User: Which surface of the target does this minibinder cover? The target is a gamma-glutamyl cyclotransferase from Gammaproteobacteria.

Target sequence: MNMLYYLAYGSNLHPLRLTVRVPSARFLGLTTLSGYDLRFHKRHEPDGSGKCNMYQTGHDTDTVIGAIYAMQASEKPLLDRCEGPGYRCDTMRVDYAGQPHDCFVYIAEDSHIDDELVPYCWYKNIVLLGAEYHRMPQPYLAQIREVPVTLDPDEARHRMHYELIDQMKNYQESD

Starting binder: MRFDLSGMTKQDYEFRLSAFLSVARAKGIEVDEDDFVYSDDSDYLEDVFSYMFDFLVESDLFSFDV

Reply: It covers a largely helical surface. The binder's first helix lies across target L16, V20, M160 and L164, while its second helix and N-terminal loop meet target P23, L78 and R81. Its C-terminal tail runs past target R17, R21 and K51 to Y87 and Y106. All structures and outcomes here are computed, with no experiment behind them.

User: Is D4->N/F15->T/R16->N a predicted improvement or a regression in binding?

Reply: A predicted regression, so the starting design remains the current lead. In the first helix, binder F15 rests against target L16, V20, L164, Q167 and M168, whereas threonine only touches L16 and hydrogen-bonds to Q167. Binder N16 stays on target V20 but loses T19, and binder N4 keeps the aspartate's contacts. Lost hydrophobic packing is a plausible cause, though no edit is isolated.

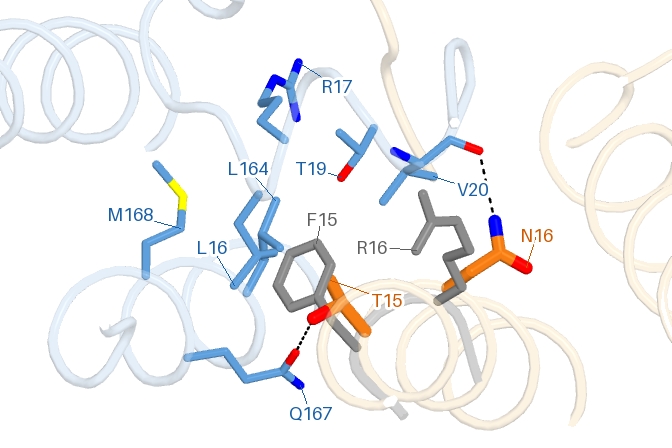
Binder F15->T and R16->N near target L16, T19, V20 and Q167, with old side chains gray, new ones orange and target residues blue. The close-ups each come from a single predicted structure, whose polar contacts are dashed; the text counts only contacts that most of the models share.

User: Is it true that Q11->T leaves predicted binding unaffected?

Reply: Yes, essentially, and it is not kept. Neither side chain makes a steady contact with the target from this first-helix position.

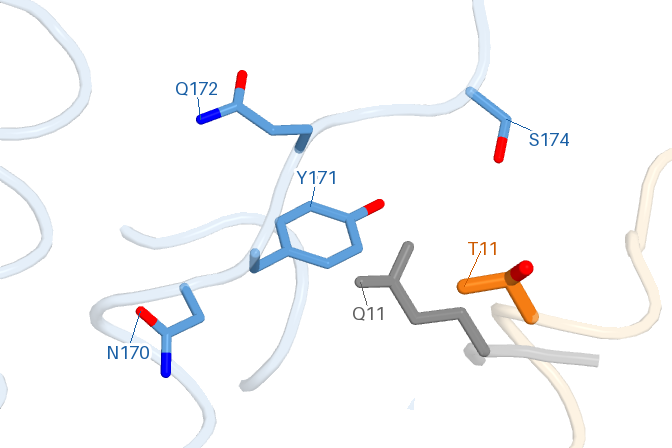
Binder Q11->T near target N170, Y171 and Q172.

User: Suppose F15->W is present. Is the binder expected to be poorer?

Reply: No, it is predicted to be about as good, and F15 stays. Tryptophan keeps target L16 and Q167 but trades V20, L164 and M168 for N170 and Y171. Binder S22 and A26 also gain contacts, so the gains may offset the losses.

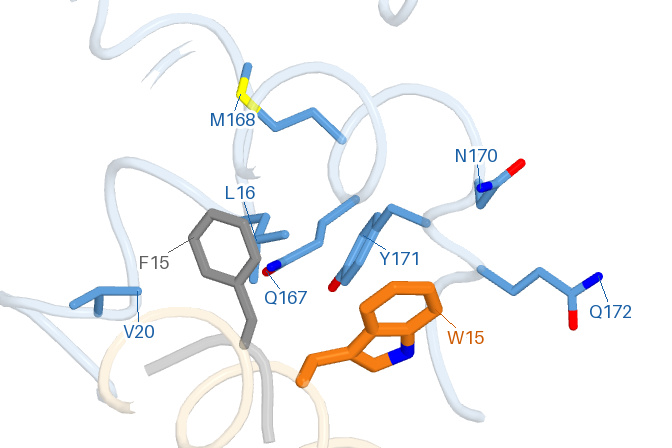
Binder F15->W with target L16, Q167, N170 and Y171.

User: Is the modelled effect of S18->N on affinity positive, negative or null?

Reply: Null, so the current lead stands. Both polar side chains hydrogen-bond from the first helix to target Q167, and asparagine's extra packing there brings no evident benefit.

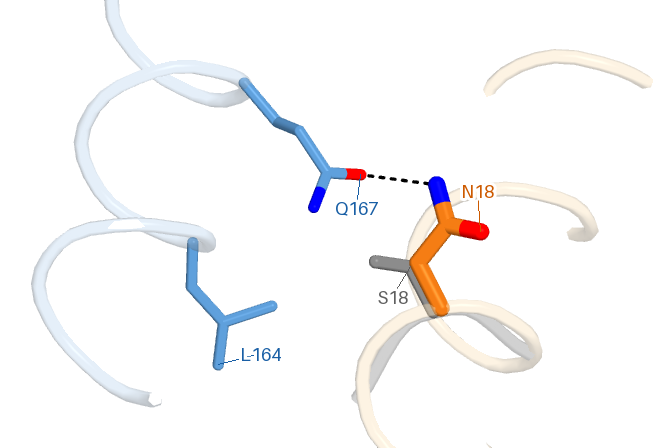
Binder S18->N beside target L164 and Q167.

User: Does Q11->N/F15->I/V66->L improve or worsen predicted binding?

Reply: It worsens it, and the variant is dropped. Binder I15 retains only target L16. At the tail's tip, binder L66 still touches target Y87 and Y106 and gains a hydrogen bond to Y123, but loses Y9 and the backbone bonds to S11. Either edit could be responsible, while binder N11 has no steady partner.

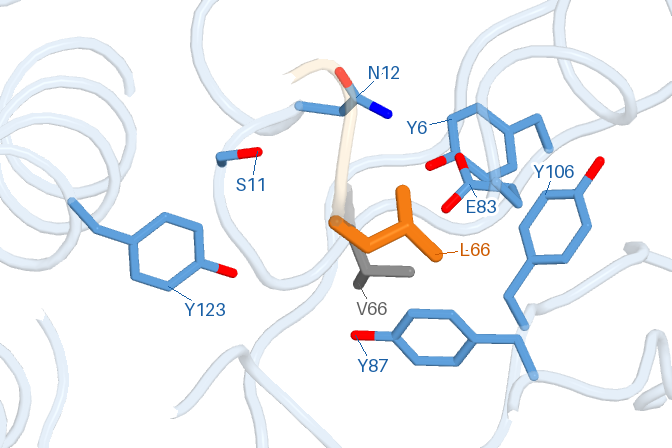
Binder V66->L among target S11, Y87, Y106 and Y123.

User: Would E46->Q/F62->Y/D65->E leave computed binding unchanged?

Reply: No, predicted binding rises, and this variant becomes the current lead. In the tail, binder E65 keeps the bonds to target S11 and H44, adds a salt bridge to K42 and packing against Y87, and no longer sits close to the like-charged E83. Glutamate's extra reach may place the charge better, though the edits are not separated. Binder Y62 keeps target M160 and L164 but loses V20, and binder Q46, in the second helix, makes no steady contact.

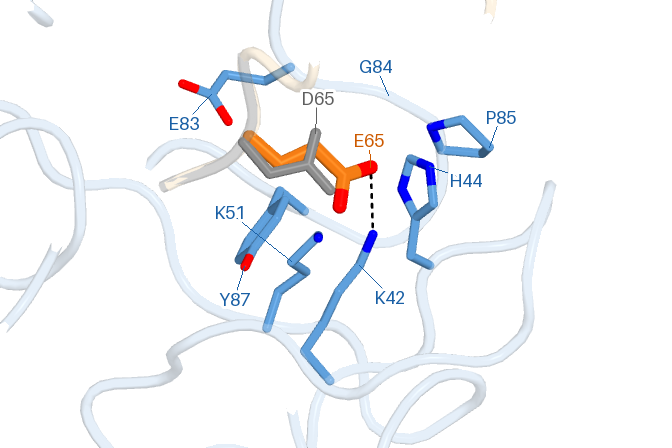
Binder D65->E with target K42, H44, E83 and Y87.

User: With S22->F, is the design predicted to be a poorer binder?

Reply: Yes, a poorer one, so the edit is dropped. In the first helix, binder S22 touches target M160 and hydrogen-bonds to E163. Phenylalanine lies against both, plus R159, but cannot make that bond, which probably leaves the carboxylate less well satisfied. Binder R16 also loses its hold on target T19.

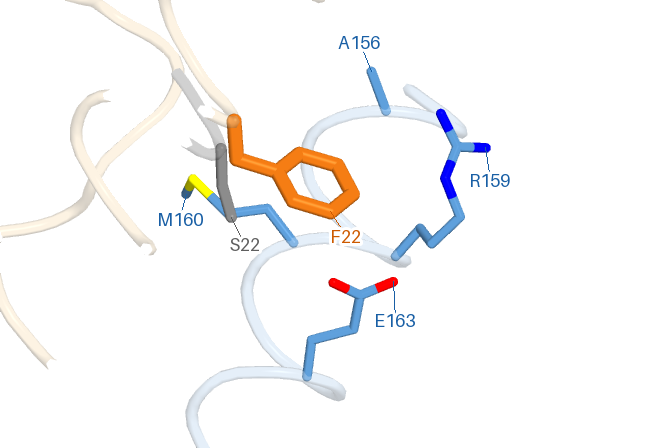
Binder S22->F beside target R159, M160 and E163.

User: Is the predicted effect of D12->Q/S63->D on affinity positive, negative or null?

Reply: Positive, and both edits join the current lead. In the tail, binder D63 keeps serine's backbone bonds to target R17 and H161 and its contact with W122, adding salt bridges to R17 and K51. An acid seems well suited to this basic patch. In the first helix, binder Q12 settles against target T19, which aspartate only grazes, so it may contribute too, although binder R16 shifts its hydrogen bonding from target T19 to V20.

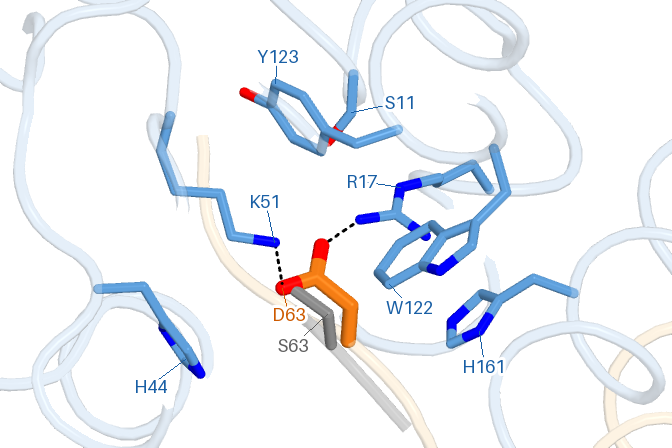
Binder S63->D among target R17, K51, W122 and H161.

User: For predicted binding, is E58->D a step forward or back?

Reply: Neither; it performs on par, and E58 stays. Both acids form a salt bridge from the second helix to target R81, so length seems to matter little here.

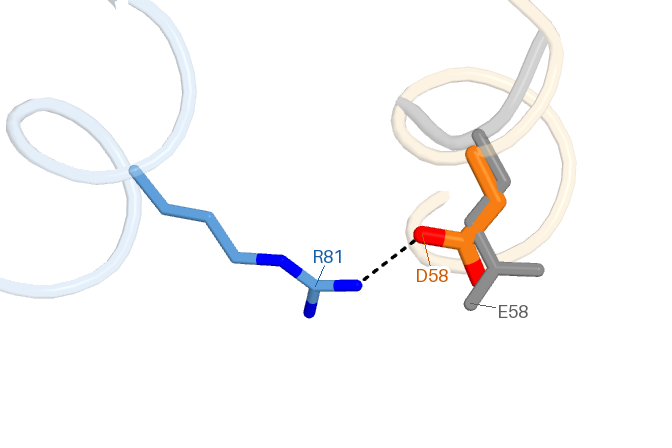
Binder E58->D beside target R81.

User: Is binding expected to stay the same with S22->R?

Reply: Yes, essentially, so serine stays. Arginine lies along target M160, E163 and L164 and replaces the hydrogen bond to E163 with a salt bridge. This suggests the position tolerates bulk provided E163 keeps a polar partner, which phenylalanine cannot supply.

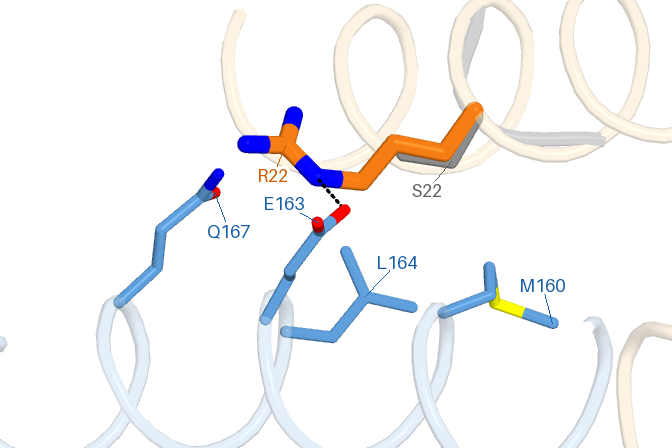
Binder S22->R with target M160, E163 and L164.

User: Suppose the binder carries F15->L/F64->M. Does its predicted binding weaken?

Reply: Yes, by a large margin, and neither edit is kept. Binder L15 reaches only target L16. In the tail, binder M64 keeps target R21 and C82 but loses V20, and binder E65 slips off target K51. Both original rings touch target V20, so removing them together may uncover that hydrophobic spot, though their shares of the loss are unknown.

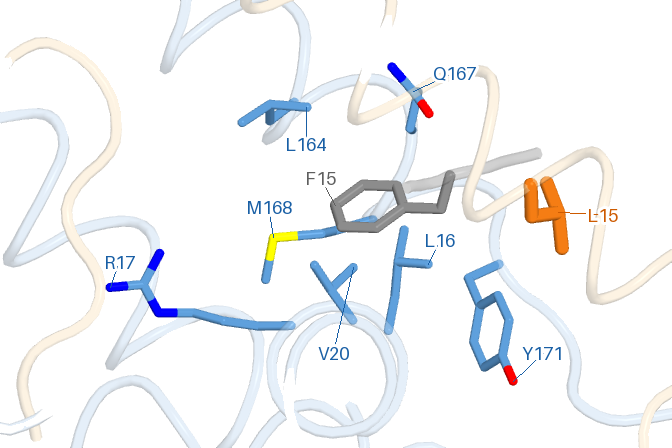
Binder F15->L near target L16, V20, L164 and M168.

User: Does M8->I have a positive, negative or null effect on computed affinity?

Reply: A positive one, and it enters the current lead. Methionine in the N-terminal loop has no steady partner, whereas isoleucine rests on target P23. The branched, less flexible side chain may sit more firmly against the proline ring. Binder Y62 also gains a hydrogen bond to target R21, so some of the benefit may be indirect.

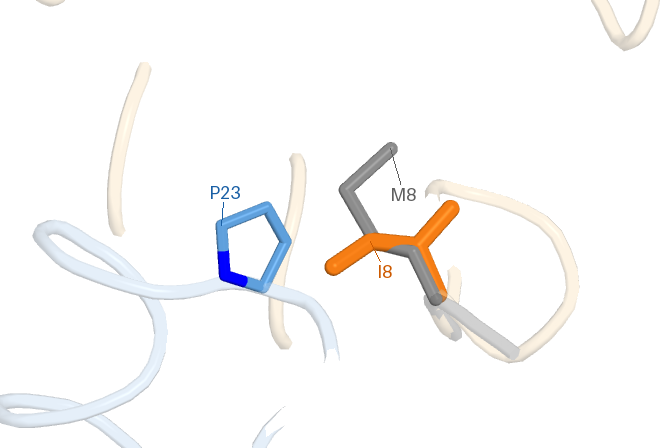
Binder M8->I beside target P23.

User: Is A19->L/V66->F an improvement or a regression in modelled binding?

Reply: A large predicted regression, so it is dropped. In the first helix, binder L19 adds target V20 to alanine's contact with L164. Binder F66 gains packing against target L79, C82 and E83, but loses Y9, the backbone-to-backbone bond with S11 and the hydrogen bond to E83. Elsewhere, binder I8, E58 and Y62 lose target P23, R81 and V20, respectively. Despite some new contacts, the bulk of either edit may shift how the binder sits.

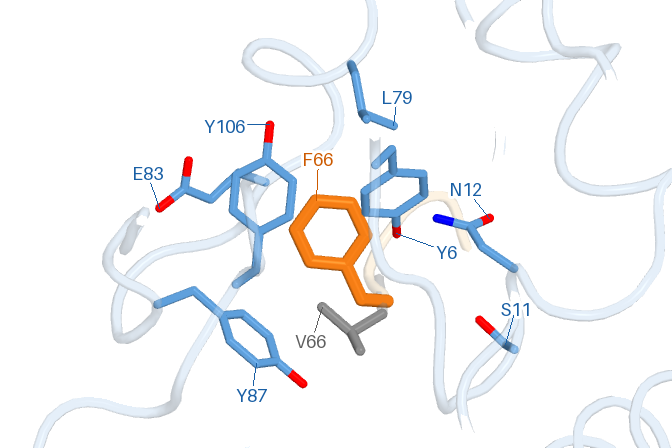
Binder V66->F among target S11, L79, E83, Y87 and Y106.

User: Is it true that D63->A/F64->E makes no difference to predicted binding?

Reply: No, predicted binding drops, and the current lead stands. Binder A63 merely brushes target H44, giving up the salt bridges to R17 and K51 along with its backbone bonds. Binder E64 forms salt bridges to target R17 and R21 but loses V20 and C82. The new charge pairs apparently do not repay the combined losses.

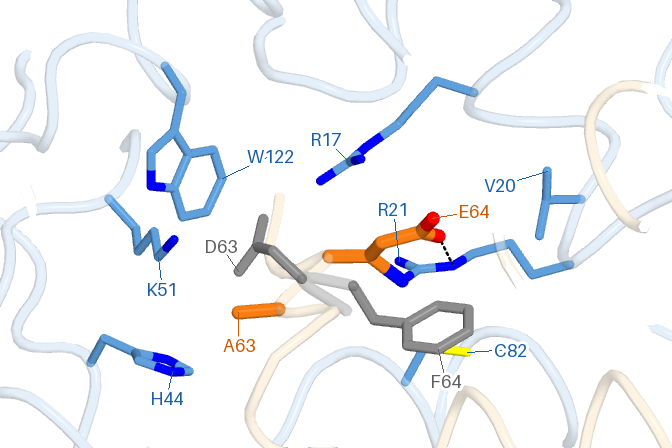
Binder D63->A and F64->E near target R17, V20, R21, K51 and C82.

User: Would E14->R be expected to make a poorer binder?

Reply: No, predicted binding is about as good as before, and the edit is not kept. Either side chain only skims target Q167 from the first helix, which may be why reversing the charge matters little.

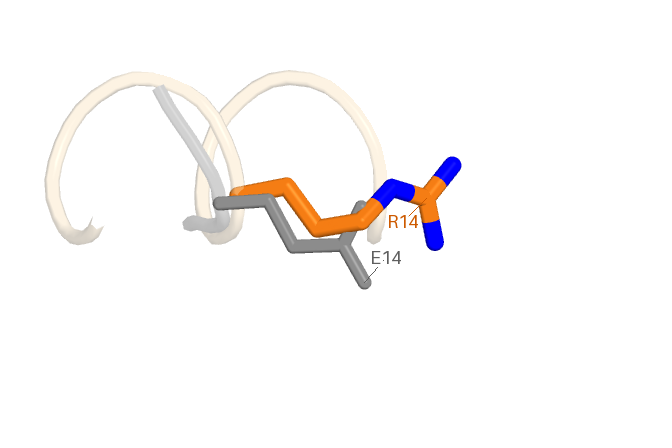
Binder E14->R, with no target residue close enough to be drawn.

User: Which design is best overall, and what does this target want from a binder?

Reply: The best carries M8->I/D12->Q/E46->Q/F62->Y/S63->D/D65->E. It is predicted to bind far better than the start, with a confidently modelled interface.

Final sequence: MRFDLSGITKQQYEFRLSAFLSVARAKGIEVDEDDFVYSDDSDYLQDVFSYMFDFLVESDLYDFEV

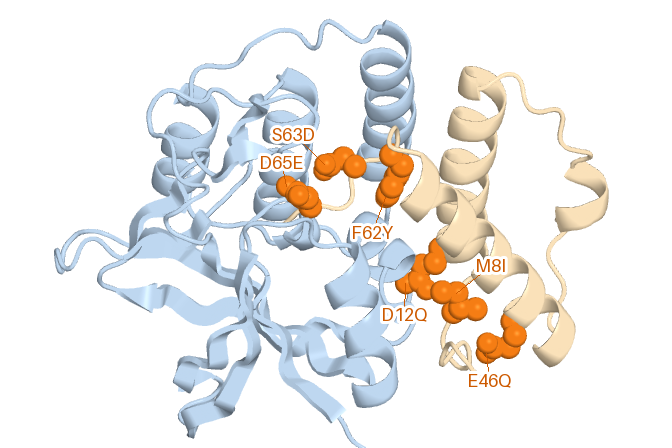
The final complex, with the target pale blue, the binder pale orange and side chains that differ from the start as orange spheres.

The predictions favor a binder tail that alternates hydrophobic and acidic side chains. Aromatics at 62 and 64 sit around target V20, aspartate at 63 meets target R17 and K51, glutamate at 65 reaches target K42, and a compact valine at 66 pairs its backbone with target S11. Elsewhere on the binder, they favor an aromatic at 15, isoleucine at 8 against target P23, and a hydrogen-bond donor at 22 for target E163.

They disfavor phenylalanine at binder position 22. They also disfavor variants with smaller side chains at 15, added bulk at 19 and 66, or loss of the acid at 63 or the ring at 64, although those warnings, like the tail's preferences, rest on combined edits.